User: A lone tryptophan, the last residue of its chain, lies at the site I want to understand on the bacterial small ribosomal subunit protein uS8. What does a minibinder need there?

Target: MDTIANMLTIIRNGCMAKKSEVIVQYSKINEKIIDIFKKEGFILGYEKEMKDNHPVIKVKLGYDDKKRPIINSLIRVSKPGRRVYVKHAAIQPVKRGLGVAILSTSKGVMTDKEAIKNNIGGELLCKIW

Starting binder: MPTIPEKLRDFATLAKVVARKLREVEEDPSLSEEEKRELARELLERYGRIFRAFFRFFWRALQ

Computed backbone of the complex, before any changes:
């Protein structure tokens, strides 16, 4: 039902299990969120692939020298039964700026910093640090 | 198993991201000089541990 939440759970569980990669269900929104994760340095990369005739995203996970994941936390914020919207003036930094919040806006899916720069609010999808 | 070229690509990509993040901290007019130093240190410490994992991989590949 909530494909974003399902993706975040798969990534979180993959990190806990020290997997090198995980496979999540493809959707346009999932790919946009994953692209931000890559651009912000939380994953090493991703590829869109076909598995059993349906599209998936293969996500490459990263770890430090003691096998601690690059990703410390993944939080689903807005949910189908309880949507969360924020105005640009109310956007708060995630972990003093070390993390990111991801918003769905009328100008697209973007980070908290991009939304502030564009003076635009939106639906607060998730946070990562 | 990752190949050496794959690992080098991952390293280079991540190094570019860290460099961008450090530049964004330095150029942020809303941060004091003390805040800039603290955030930069936290970024370098966090990603430094990740880069050590890359260097360990490369070192073992030389053996």

Reply: The site combines charged side chains, exposed backbone and small hydrophobic patches. The binder's first helix lies against target K39, E40, G41, L44 and K60, while its second meets target D64, D65, I70, R96 and L98, all in loops. Every structure and outcome here comes from computation, with nothing measured.

Each trial is compared with the reference, meaning the best design so far. Residues belong to the binder unless I assign them to the target.

User: What does F54I do?

Reply: F54, on the second helix, only grazes target L44. The mutation ranks lower and is dropped. I54 has no lasting target contact, although L14 now meets target L44. The aromatic ring may supply bulk that supports this part of the binder.

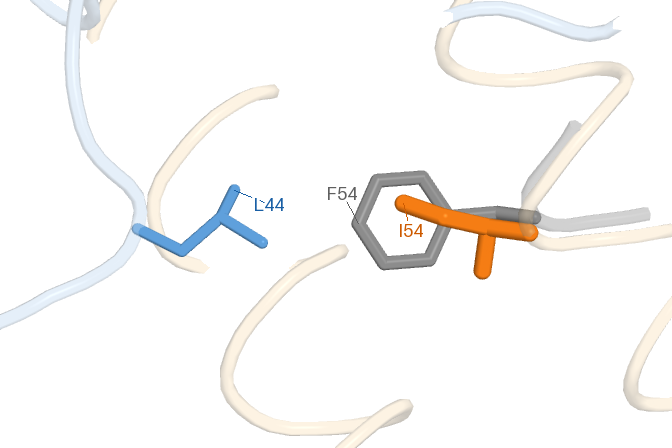
F54I is shown near target L44, with the old side chain gray, the new one orange and the target's residues blue. Throughout, dashed lines are the polar contacts of just the one model drawn; some don't hold up in repeat predictions, and the text doesn't count them.

User: And R20K/E42I/R46L?

Reply: R20, on the first helix, pairs with target E40 and hydrogen-bonds to the backbone of target K39. On the second, E42 pairs with target R96 and touches target L98, while R46 bonds to the backbone of target I70. The variant underperforms badly in silico. K20 hardly reaches target E40, I42 keeps only target L98, L46 disengages, and Y47 loses its backbone bond to target G41. The lost polar contacts probably matter, but no single mutation can be blamed.

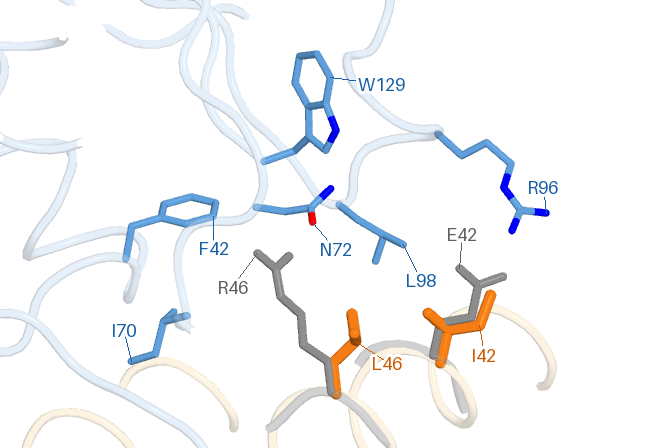
R46L and E42I appear with target I70, R96, L98 and W129.

User: What about R46K?

Reply: Here the arginine bonding to the backbone of target I70 changes alone. Lysine is expected to enhance affinity, and this variant becomes the reference. K46 preserves the hydrogen bond and also rests against target I70, suggesting that a slimmer donor fits this loop more closely.

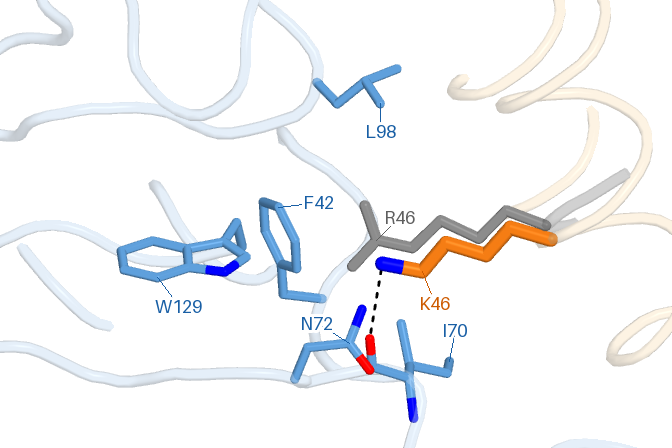
R46K is drawn beside target F42, I70 and W129.

User: How does the same swap fare as R56K?

Reply: R56, late in the second helix, touches target D65 and bonds to its backbone. The ranking hardly moves, so the reference stays. K56 keeps the touch without the bond, which seems to contribute little.

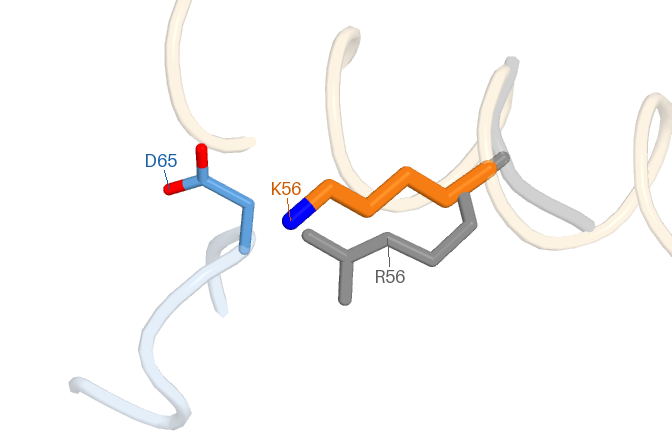
R56K is shown with target D65.

User: And R56S?

Reply: This shortens the same arginine that reaches target D65. It is predicted to be harmless, though it is not adopted. S56 makes no persistent contact, so even the packing looks dispensable.

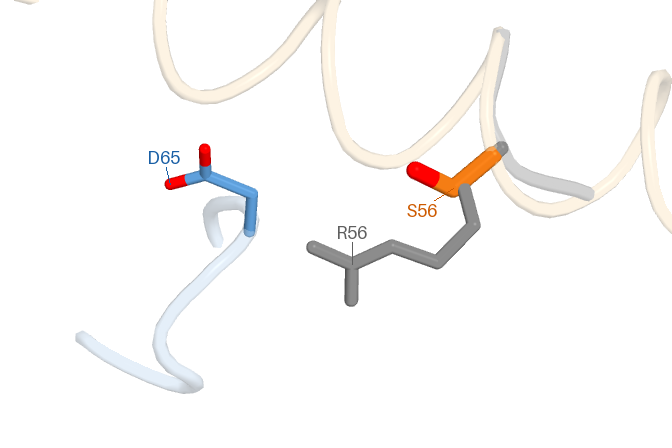
R56S is shown with target D65.

User: What happens with T13E/V17I/E42A?

Reply: On the first helix, T13 brushes target K38, and V17 lies on target K39 and E40. E42 still meets target R96 and L98. The combination outperforms the reference in silico and replaces it. E13 forms a salt bridge with target K38, I17 also covers target G41, and A42 keeps only target L98. L39 shifts from target R96 to target G97, and F54 settles onto target L44. The new charge pair and fuller packing plausibly outweigh the lost salt bridge, though the credit cannot be divided.

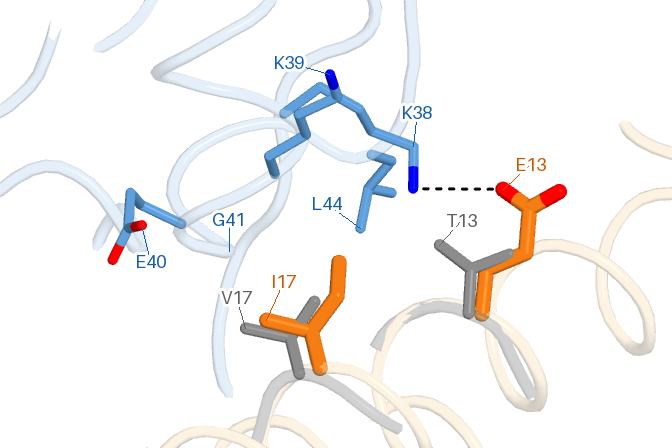
V17I and T13E appear with target K38, K39, E40 and G41.

User: How about L14I/I17T/L39H?

Reply: L14 touches target G41, I17 spans target K39 to G41, and L39 lies on target G97 and L98. The calculation disfavors this set. I14 adds target L44, T17 loses target K39, and H39 trades target G97 for a backbone bond to target R96. L43, Y47 and F54 all lose packing, so the more polar residues may loosen the fit.

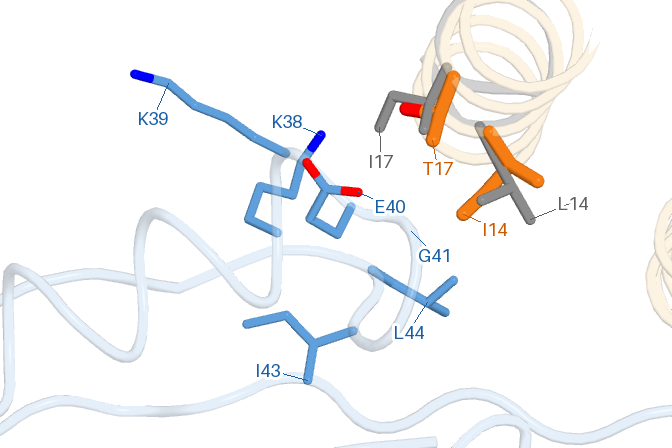
I17T and L14I are drawn with target K39, E40, G41 and L44.

User: What does E38A do?

Reply: E38, on the second helix, has no stable contact with the target. The variant ranks level with the reference and is not kept. Alanine makes none either, which probably explains the indifference.

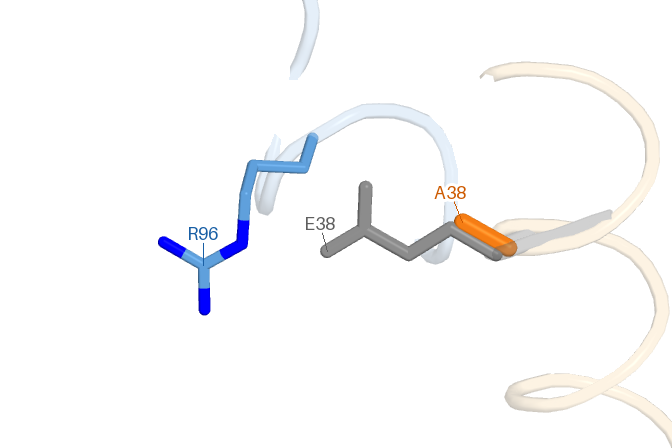
E38A is shown with target R96.

User: And R49K?

Reply: R49, on the second helix, lies against target D64 and forms a salt bridge with it. It also shares a backbone-to-backbone bond with target D65 and sits near the like charge of target R68. Predicted affinity is essentially unchanged, and arginine stays. K49 loses only the salt bridge, so that pairing appears optional.

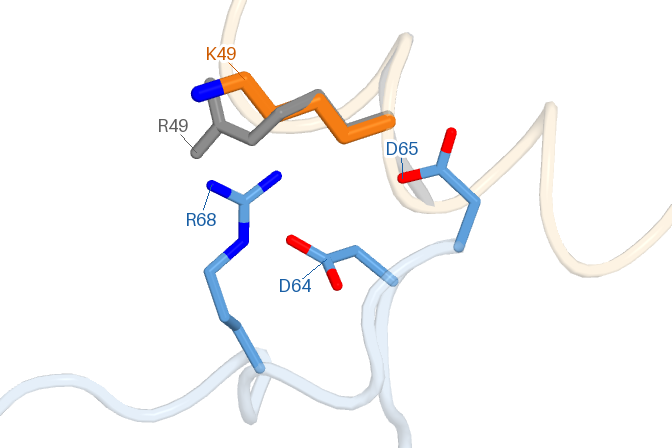
R49K appears with target D64, D65 and R68.

User: What about E24D/A53H/F54Y?

Reply: E24, on the first helix, skims target K113, A53 sits against target D64 and D65, and F54 rests on target L44. Together the mutations are expected to reduce affinity. D24 loses contact, H53 keeps both neighbors, and Y54 scarcely meets target L44, while the contacts of D10 and R56 rearrange. As with F54I, losing phenylalanine may be costly, but this trial does not isolate it.

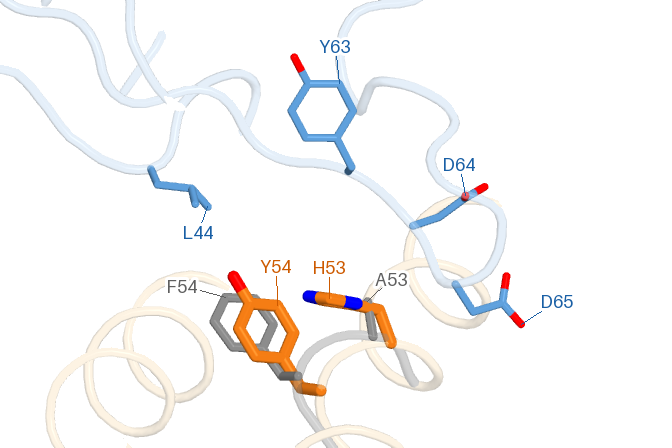
A53H and F54Y are drawn with target L44, Y63, D64 and D65.

User: How does I50V fare?

Reply: I50, on the second helix, nestles against target D64 and I70. The calculation has no clear preference, leaving the reference in place. V50 holds both contacts and Y47 now reaches target I70, perhaps making up for the missing carbon.

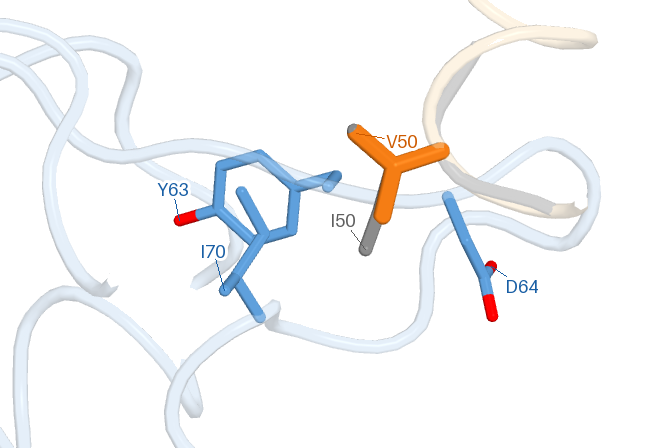
I50V is shown with target Y63, D64 and I70.

User: And K21Q/E24V/K46V?

Reply: K21, on the first helix, holds target E40 through packing, a salt bridge and a backbone hydrogen bond. E24 grazes target K113, and K46 bonds to target I70. The set is predicted to be very harmful. No reliable bound arrangement emerges, so new contacts cannot be described. Glutamine lacks the charge and valine the side-chain donor, so two anchors may be weakened at once.

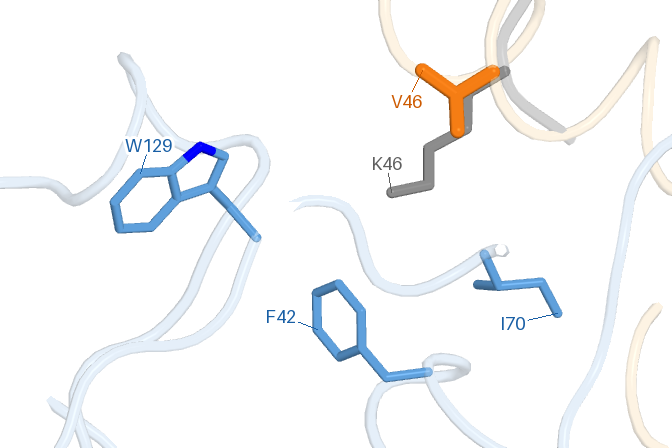
K46V, with the variant laid onto the reference's pose, appears with target F42, I70 and W129.

User: What does D10E do?

Reply: D10, on the first helix, touches target K60 and pairs with its charge. The mutation is neutral in silico and is not carried forward. E10 retains the salt bridge while leaning on target L44, suggesting that either acid serves.

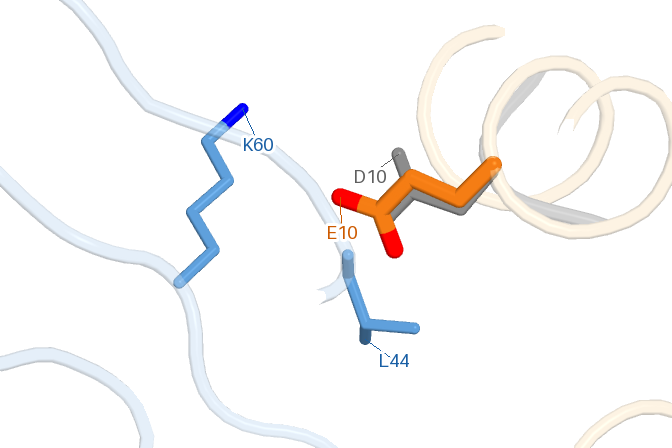
D10E is drawn with target L44 and K60.

User: And reversing a charge with R56E?

Reply: R56 still touches target D65 and bonds to its backbone. The variant ranks about the same, so arginine remains. E56 puts a negative charge near target D65 without evident cost, possibly because water screens this edge of the interface.

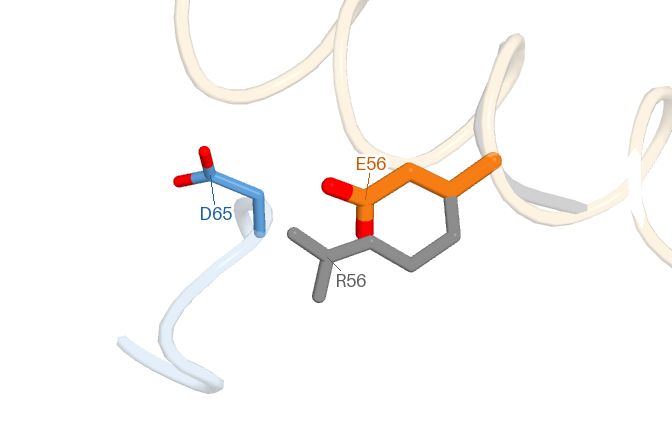
R56E is shown with target D65.

User: How about Y47V/R49N/R52K?

Reply: Y47, midway along the second helix, covers target G41 and bonds to its backbone. R49 and R52 form salt bridges with target D64 and D65, respectively. This variant ranks far lower. V47 loses the target, while N49 and K52 stay in touch without their salt bridges. D10, L14 and L39 also shed packing. Since R49K gives up its bridge harmlessly, the tyrosine's reach and hydroxyl are a plausible key loss, though the other mutations may contribute.

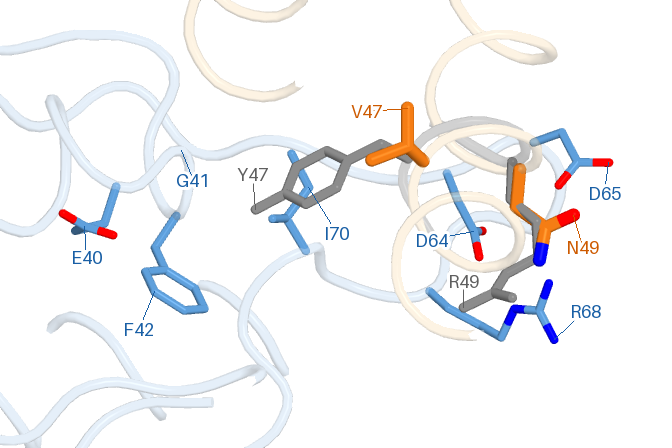
R49N and Y47V appear with target G41, D64, D65 and R68.

User: What happens with I4L/V25A/R56K?

Reply: I4 and V25, on the first helix, have no regular target partner, and R56 meets target D65. No real change in affinity is expected, and the reference stands. L4 and A25 stay out of the interface, while K56 this time keeps the backbone bond. These positions seem tolerant.

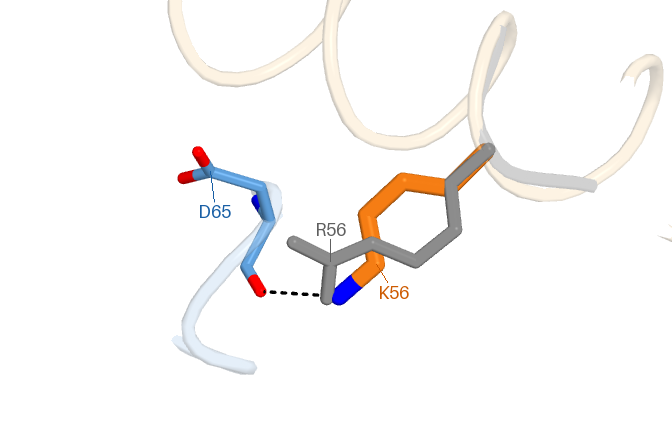
R56K is drawn beside target D65.

User: And K21N/L39F/L43H?

Reply: K21 grips target E40. On the second helix, L39 covers target G97 and L98, and L43 also touches target L98. The calculation strongly disfavors the combination. F39 retains its contacts, but N21 and H43 barely reach their partners, and Y47 shifts its packing from target G41 to target I70. The likely costs are a lost charge pair and a polar ring facing a hydrophobic patch.

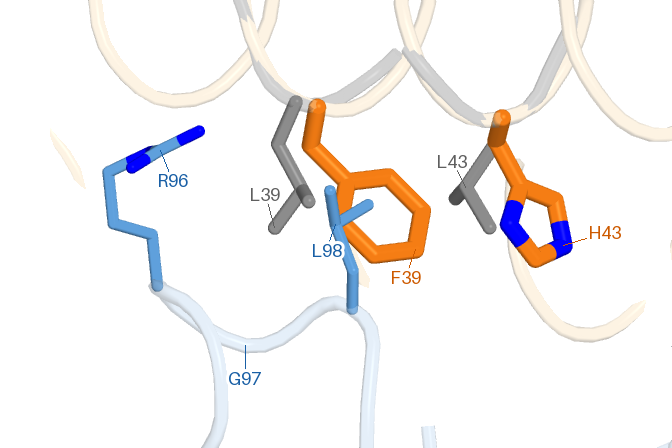
L39F and L43H appear with target R96, G97 and L98.

User: What about K21R?

Reply: This replaces the lysine holding target E40 with another positive residue. It is predicted to be harmless but offers no clear gain, so lysine stays. R21 keeps the salt bridge and backbone bond and adds bonds to the backbone of target G97 and L98, while Y47 gains target I70. The extra contacts do not explain the unchanged ranking, and the charge may be what counts.

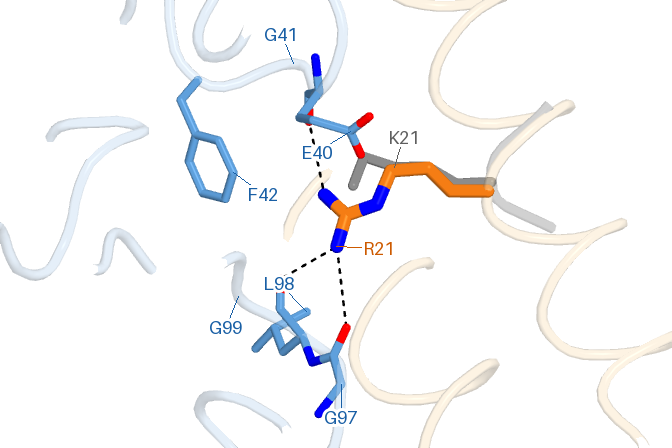
K21R is shown with target E40, G97 and L98.

User: Which design is best overall?

Reply: The one carrying T13E/V17I/E42A/R46K, which ranks far higher than the start and has a confidently predicted interface.

Final binder: MPTIPEKLRDFAELAKIVARKLREVEEDPSLSEEEKRELARALLEKYGRIFRAFFRFFWRALQ

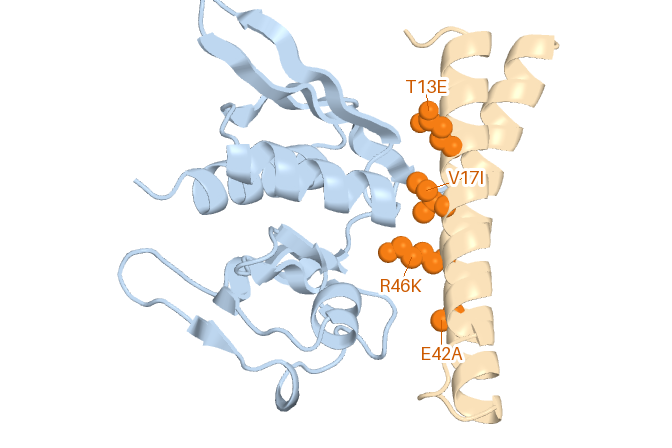
The whole final complex shows the target in pale blue and the binder in pale orange, with side chains that differ from the start as orange spheres.

User: So what does this target want from a binder?

Reply: The predictions favor side chains that donate hydrogen bonds to its exposed backbone while packing closely. Lysine at 46, against target I70, is the only gain traced to one mutation. Grouped mutations point to tyrosine at 47 over target G41, and to arginine at 20 and a long positive residue at 21 around target E40.

Around these, the favored design puts hydrophobic residues at 14 and 17 over target G41, leucines at 39 and 43 on target L98, and phenylalanine at 54 on target L44. Acids at 10 and 13 meet target K60 and K38, and positive residues at 49 and 52 face target D64 and D65. Alanine suffices at 42, isoleucine or valine suits 50, and 38 and 56 tolerate the changes tried.

The predictions disfavor isoleucine at 54, combinations that make the hydrophobic contacts polar and, most strongly, combinations that replace the long donors at 21, 46 or 47 with shorter, uncharged side chains.